# Reading a minibinder's interface with the ATP synthase epsilon chain

The starting design is a 92-residue minibinder that lays its first and third helices across strands and adjoining loops of its target, the ATP synthase epsilon chain from Alphaproteobacteria. Nothing here has been assayed: every structure and every effect on binding is a model's prediction.

Target sequence: MINLKVVSPQKVIFEKEVEMAVLPGAEGDFAAMENHSPFISSLRPGQMAIMANNQLQESFFVSGGLVMLKDKTCEVLVDQIESLGDVNSSNYQQTKTYQELEGNESAQGTFEQVINSPSYK

Starting binder: SLEEKSLDTHRALFADFEAAKADAKALERVGKRTVRESKDFIEELKDLADKGDGDDKRDAERHIRFAKRFLRILKNKIRVGEEEKAARAAAQ

Here is the predicted structure of the unmutated complex.
Amino acid sequence: MINLKVVSPQKVIFEKEVEMAVLPGAEGDFAAMENHSPFISSLRPGQMAIMANNQLQESFFVSGGLVMLKDKTCEVLVDQIESLGDVNSSNYQQTKTYQELEGNESAQGTFEQVINSPSYK
Amino acid sequence: SLEEKSLDTHRALFADFEAAKADAKALERVGKRTVRESKDFIEELKDLADKGDGDDKRDAERHIRFAKRFLRILKNKIRVGEEEKAARAAAQ
């Protein structure tokens, strides 16, 4: 288990123990888990996936940010984050996150891709 | 290693900032200090990049990009904190 702490500019979004989180690192996806070496990375737009028993537990879109992983703690500072539990191809454009990305076609396109064809499911 | 030094530096700056959010007087003072310390570390990384070659230079440049993103996030969190302080003062 690792402690996953996700923080926005305004507040701590959540903090909880997880088996594994997959994050969209700027140089490639990576898995944050107990035995991972110390690591930092910027984040690209993409899917953050919380995994347990090789199964997806929760899925999020993140628009960018950074991660600091050391000592069984993974701190993720996000620009925007959207829980995808109730988000689908019919409603994703109505999310605050999607609307805040107006003018950023690449990030909006990635949001749509994560909804329609997620890498982790 | 540079990875661990950069990580430890930024985690400490973030922890200092987060602890100060509970105290409005400390927020301004600690916010200015952490911005200054973040900028100082960026300059240290630039010196490493200038002295390095090949993989060492690329590694330092990656950490510069990370540190610049961190500084931007830190400044944004300071701005949000200042707006919350002003809103509370206006309500009193």

On the binder's first helix, Glu3, Glu4 and Leu7 cover the target's stretch from Pro38 to Ile40, while Asp8 and Arg11 form salt bridges with target Lys70 and Glu75. On its third helix, Phe66, Arg69, Phe70 and Ile73 gather around target Leu66. Each trial alters the best design so far, called the reference, and is compared with it.

## Where the two helices meet the strands

If E4I were made, would you expect a stronger or a weaker binder? Far weaker, by prediction. Binder Glu4 rests against target Pro38, and with isoleucine there the binder cannot be placed reliably. A beta-branched residue may suit the start of a helix less well than glutamate, but there are no dependable contacts to confirm that.

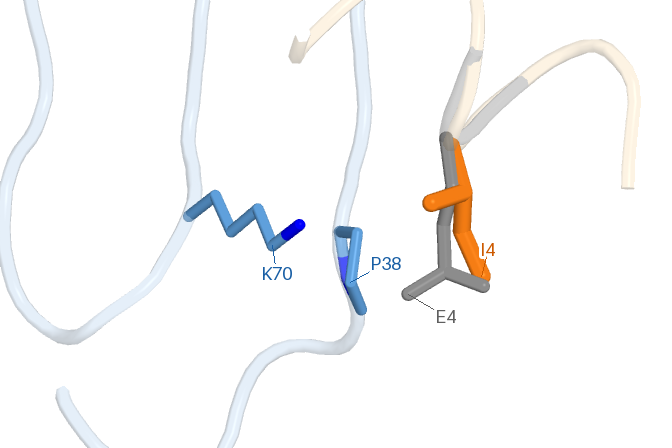
E4I near target Pro38 and Lys70, with the variant laid onto the reference pose, the old side chain gray, the new one orange and target residues blue. Dashes in these pictures mark polar contacts in a single prediction; the text goes by what most predictions agree on, which may be fewer bonds.

Does I73Y push the predicted affinity up or down? Down, a long way. Binder Ile73 nestles against target Leu66 and Leu77, whereas tyrosine finds no lasting partner. The binder shifts, its Glu3 leaving target Phe39 and its Leu7 and His63 leaving target Ile40. The ring is probably too bulky for this hydrophobic patch.

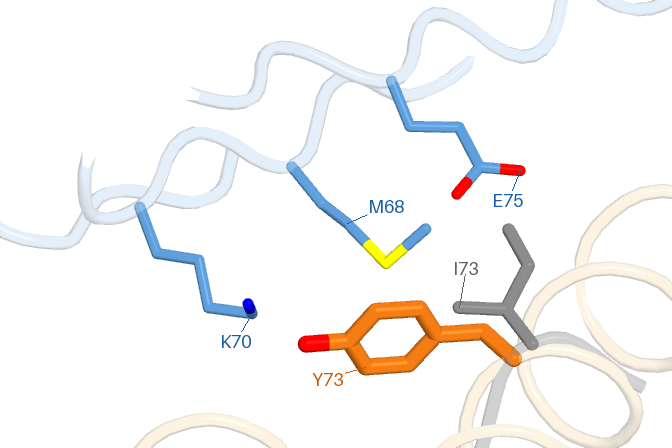
I73Y with target Met68, Lys70 and Glu75, the old binder laid onto the new pose.

Is R62L bad news for binding? Yes, the prediction is much worse. Binder Arg62 donates a hydrogen bond to the backbone of target Ile40, which a leucine side chain cannot do. The variant has no trustworthy pose, so blaming that bond remains an inference.

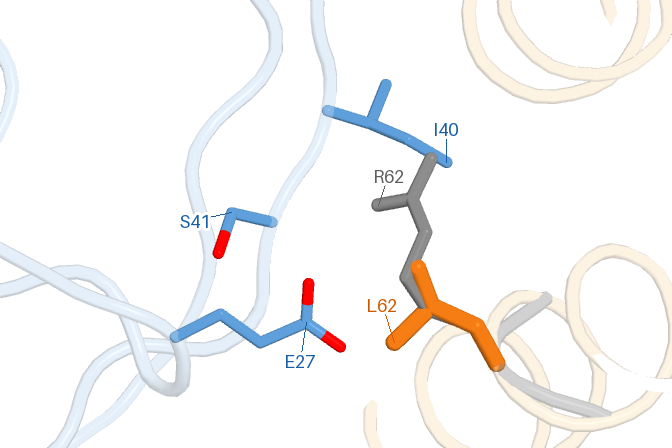
R62L laid onto the reference pose, beside target Glu27, Ile40 and Ser41.

Does E3W make the binder less effective? Yes, far less in the model. Binder Glu3 lies against target Phe39 and hydrogen-bonds to the backbone of target Ile40. Tryptophan offers more surface but lacks the carboxylate, which may be what matters here. Its own contacts are unknown, since the pose becomes uncertain.

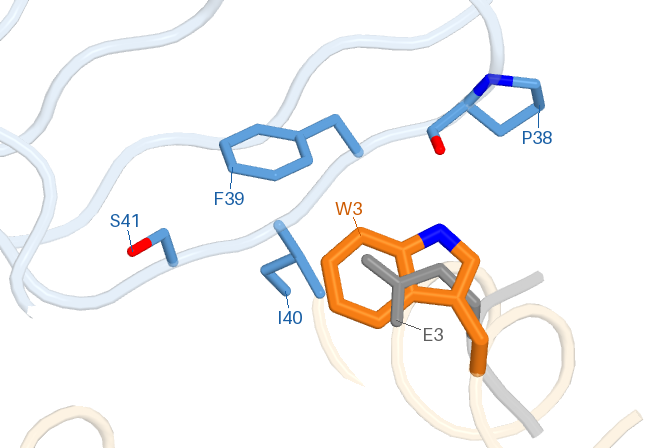
E3W beside target Pro38, Phe39, Ile40 and Ser41.

With R62Y, would you call the binder stronger or weaker? It is predicted to be much weaker, and no convincing arrangement emerges. Neither tyrosine nor leucine stands in for binder Arg62, which suggests that reaching the backbone of target Ile40 takes a long, flexible donor, perhaps also a positive charge.

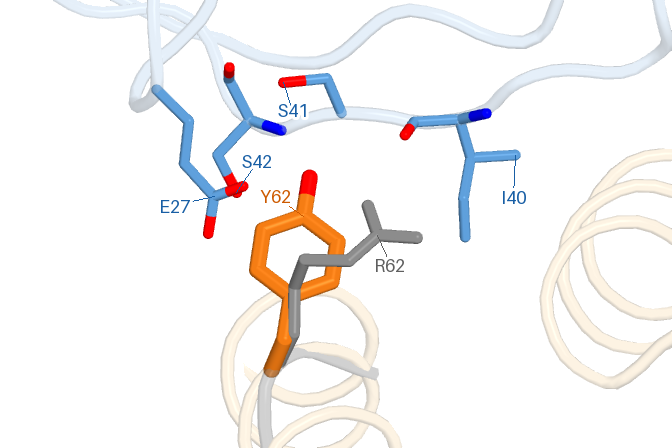
R62Y laid onto the reference pose, near target Glu27, Ile40, Ser41 and Ser42.

Which way does F66I move the computed affinity? Up, by a large margin. Binder Phe66 touches target Ile40, Ser41 and Leu66, and isoleucine keeps Ile40 and Ser41. Meanwhile binder Leu7 and Arg11 settle against target Met68, and binder His10 reaches target Ile40. In exchange, binder Glu3 and Glu4 slip off target Phe39 and Pro38, and Arg11 loses its hydrogen bond to the Met68 backbone. The smaller side chain plausibly lets both helices seat better. This variant becomes the reference.

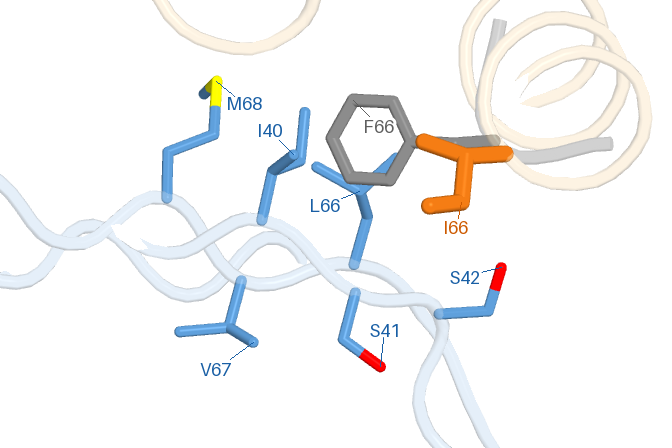
F66I among target Ile40, Ser41, Leu66 and Met68.

## Around target Ile40 and its neighbours

Should we take L7R as bad news? Yes, predicted binding falls steeply. Binder Leu7 sits among target Pro38, Phe39, Ile40, Met68 and Lys70. Arginine keeps all but Met68, yet brings its positive charge close to Lys70, and binder Ile66 loses target Ser41. Repulsion in a largely nonpolar site is the likely cost.

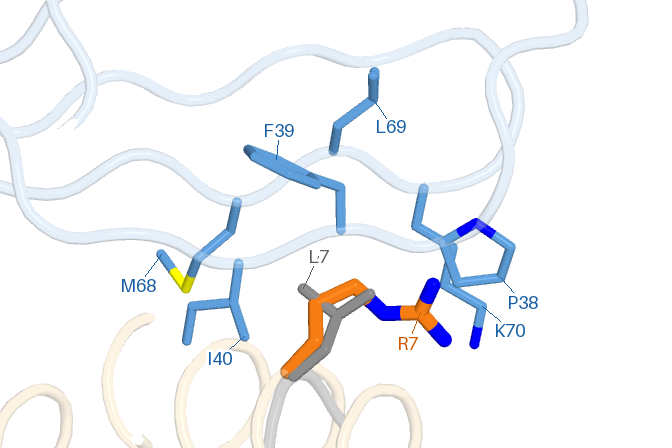
L7R among target Pro38, Phe39, Ile40, Met68 and Lys70.

Do H10I and E84H together leave the binder less effective? No, it is modelled as about equally effective. Binder Ile10 leans on target Ile40 as histidine does in the reference, and His84 gives up only a glancing touch on target Gln10. Binder Arg11 and Phe14 lose their packing against target Lys70 and Val7 respectively, with no evident net cost.

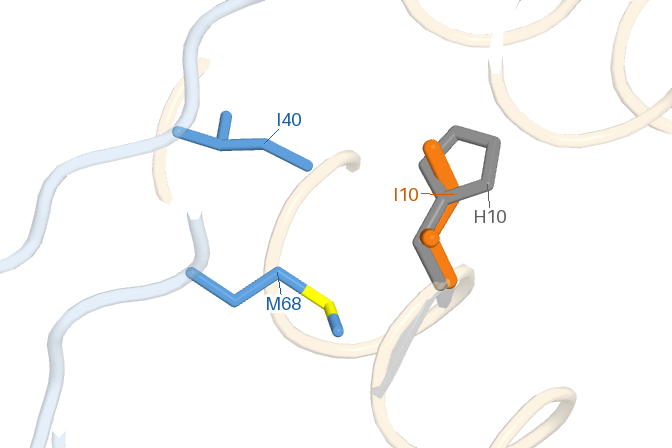
H10I beside target Ile40 and Met68.

Suppose I66M and R69M are made together: stronger or weaker? Far weaker, the model says. Binder Met66 retains target Ile40 and Ser41. Binder Met69 still touches target Leu66, but forfeits arginine's salt bridge to target Asp79 and hydrogen bond to the backbone of target Gly65. Binder Arg62 also loses its bond to Ile40. Either substitution, or both, could be responsible.

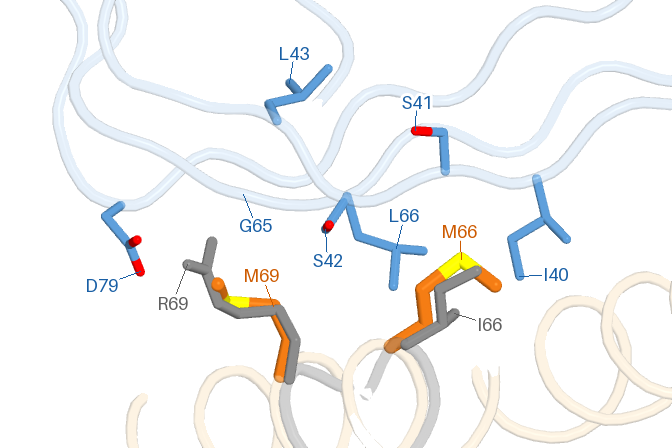
I66M and R69M with target Ile40, Ser41, Gly65, Leu66 and Asp79.

What is your view of L7I with K85N: does affinity go up or down? Up, in the prediction. Binder Ile7 keeps leucine's partners except target Met68, and binder position 85 has no stable contact before or after. Binder Glu3 now lies against target Phe39 and Ile40, and Glu4 regains target Pro38, while binder His10, Phe14 and Asn76 part from target Ile40, Met68 and Pro9 respectively. The start of the first helix may fit more snugly, though neither substitution is tested alone. Both join F66I in the new reference.

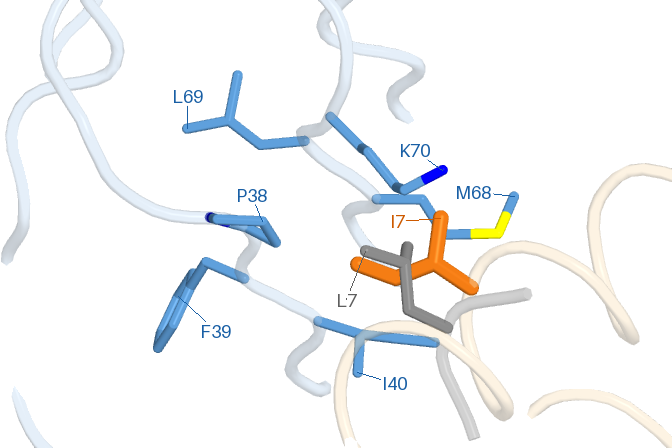
L7I among target Pro38, Phe39, Ile40, Met68 and Lys70.

## Facing target Asp79, Lys70 and Glu75

Does R69K spell trouble for binding? No, the prediction is neither better nor worse. Binder Arg69 contacts target Ser42 and Leu66 and pairs with target Asp79. Lysine preserves the salt bridge and rests on target Gly65 instead, apparently an even trade.

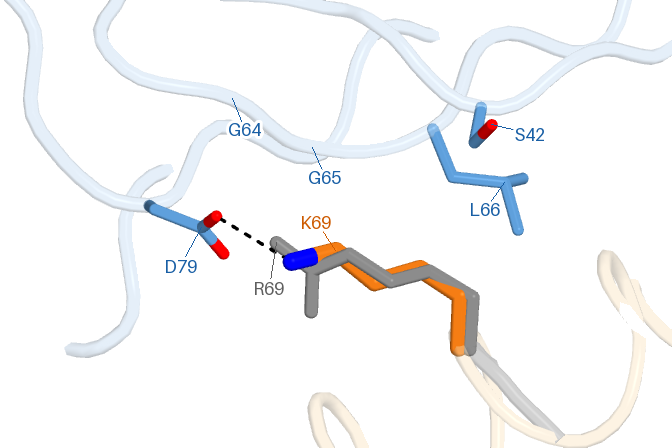
R69K near target Ser42, Gly65, Leu66 and Asp79.

Does reversing that charge with R69E render the binder less effective? No, computed binding is about the same. Binder Glu69 keeps target Ser42, loses target Leu66 and sits near the like charge of target Asp79. However, binder Arg72 now forms a salt bridge with Asp79. A neighbour one helical turn away may thus cover for the missing charge.

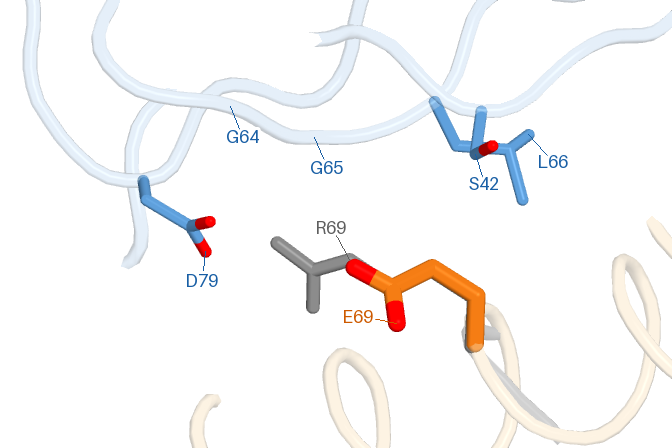
R69E near target Ser42, Gly65, Leu66 and Asp79.

Would D8A give a stronger or a weaker binder? Neither, as the prediction is comparable to the reference. Binder Asp8 pairs with target Lys70, while alanine makes no sustained contact. Salt bridges often yield little net gain because both charges are also well solvated when apart, and that may apply here.

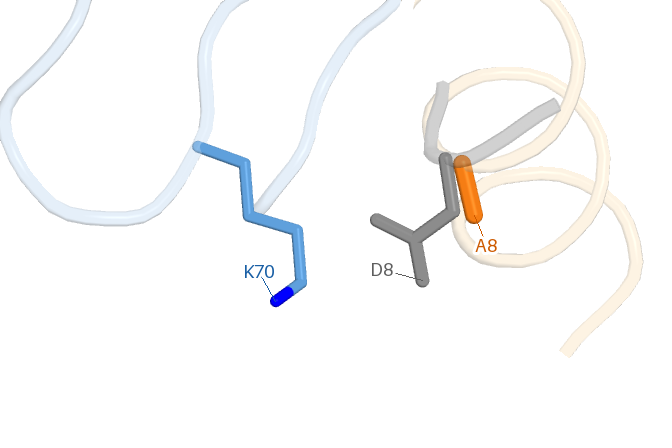
D8A beside target Lys70.

Do F14R and R69Y together raise or lower the predicted affinity? They lower it. Binder Arg14 keeps phenylalanine's contacts with target Val7 and Leu77 and adds a salt bridge to target Glu75, but approaches the positive target Lys5. Binder Tyr69 exchanges the salt bridge with target Asp79 for a hydrogen bond, and adds packing and a backbone hydrogen bond at target Gly65. Binder Ile73 loses Gly65, and binder Lys77 its bond to target Pro9. Placing a charge on a nonpolar patch could explain the decline, but the two substitutions cannot be separated.

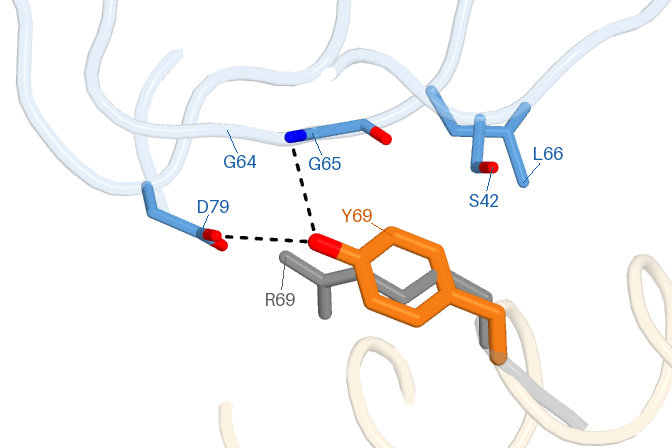
R69Y near target Ser42, Gly65, Leu66 and Asp79.

May I ask whether R11K is bad news? It is neither good nor bad for modelled binding. Binder Arg11 lies along target Met68 and Lys70 and hydrogen-bonds to the target backbone at Lys70 and Thr73. Lysine retains only Met68 but pairs with target Glu75, which perhaps compensates. Binder Lys77 also loses its bond to target Pro9.

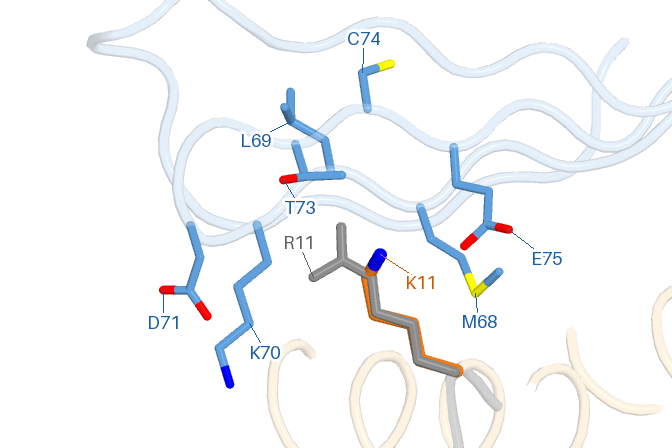
R11K with target Met68, Lys70, Thr73 and Glu75.

## The rim and the surface beyond it

Do D56E and R79K make the binder less effective? No, it is predicted to bind about as well. Both substitutions conserve charge, and neither binder position engages the target consistently, before or after.

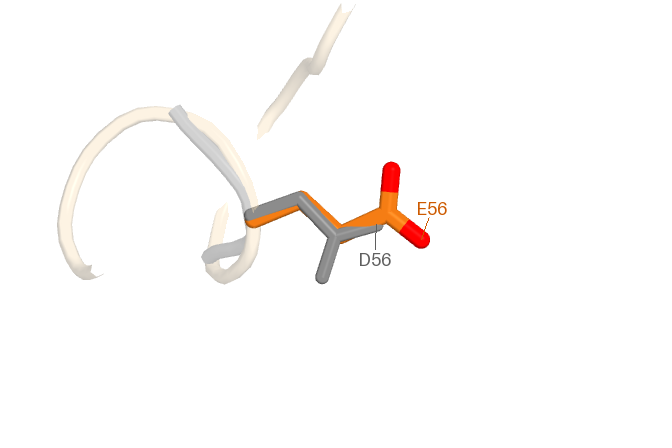
D56E, with no target residue near enough to be drawn.

If S1D were made, would you bet on stronger or weaker binding? Neither is predicted. The binder's first residue has no regular target partner as serine or as aspartate. Elsewhere, binder Glu4 gains a salt bridge with target Lys70, and binder Lys77 loses its hydrogen bond to target Pro9.

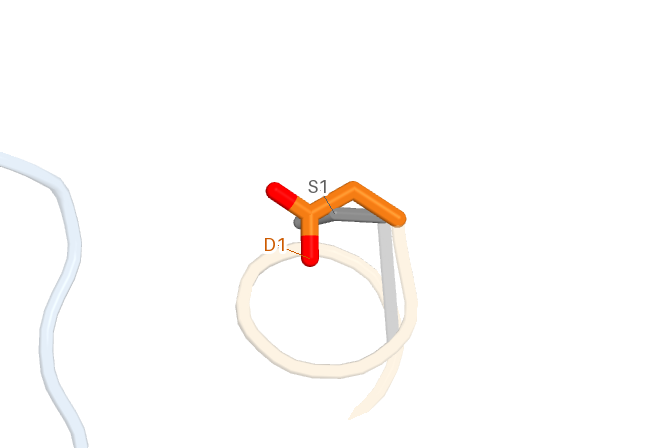
S1D, with no target residue close enough to show.

Does D8T send the expected affinity up or down? Neither direction, it seems. Threonine merely grazes target Lys70, where binder Asp8 makes a salt bridge. Together with the alanine result, this suggests that the bridge is dispensable.

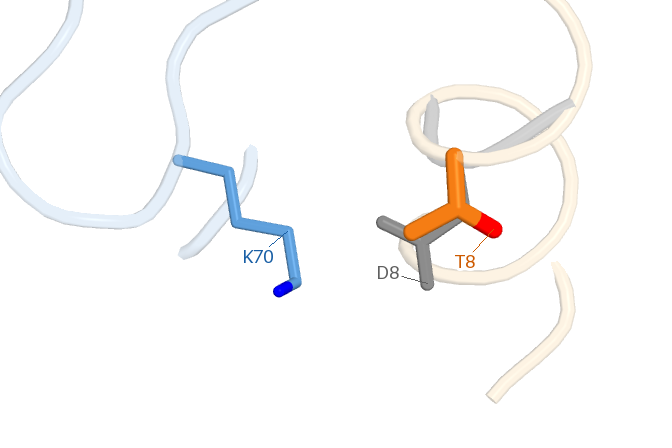
D8T beside target Lys70.

## The interface as a whole

The best design overall carries F66I, L7I and K85N. It is predicted to bind far better than the start, and its interface is modelled with confidence.

Final binder: SLEEKSIDTHRALFADFEAAKADAKALERVGKRTVRESKDFIEELKDLADKGDGDDKRDAERHIRIAKRFLRILKNKIRVGEEENAARAAAQ

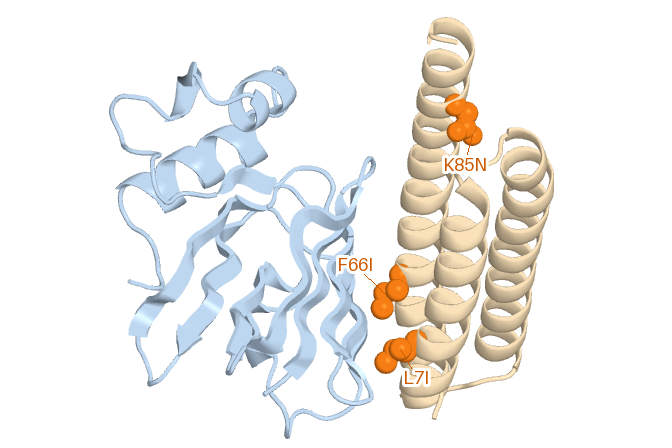
The final complex, with the target pale blue, the binder pale orange and the side chains from L7I, F66I and K85N as orange spheres.

What does this target want from a binder? The predictions favor medium-sized aliphatic side chains against its strands: isoleucine rather than phenylalanine at binder position 66, isoleucine or leucine at 7, and isoleucine at 73. They also favor keeping binder Glu3 and Arg62, which hydrogen-bond to the backbone of target Ile40, and binder Glu4 beside target Pro38. Binder Phe14 seems worth retaining over target Val7 and Leu77, though the evidence comes from a paired substitution.

There is more freedom at binder position 8, which accepts alanine or threonine, at 11, which accepts lysine, and at 69, which accepts lysine or, with Arg72 nearby, glutamate. Methionine and tyrosine at 69 appear only in pairs that fare worse, so they remain doubtful. The predictions argue against bulky rings at binder positions 3, 66 and 73, against a positive charge at 7 beside target Lys70, and against trading binder Glu4 or Arg62 for hydrophobic surface.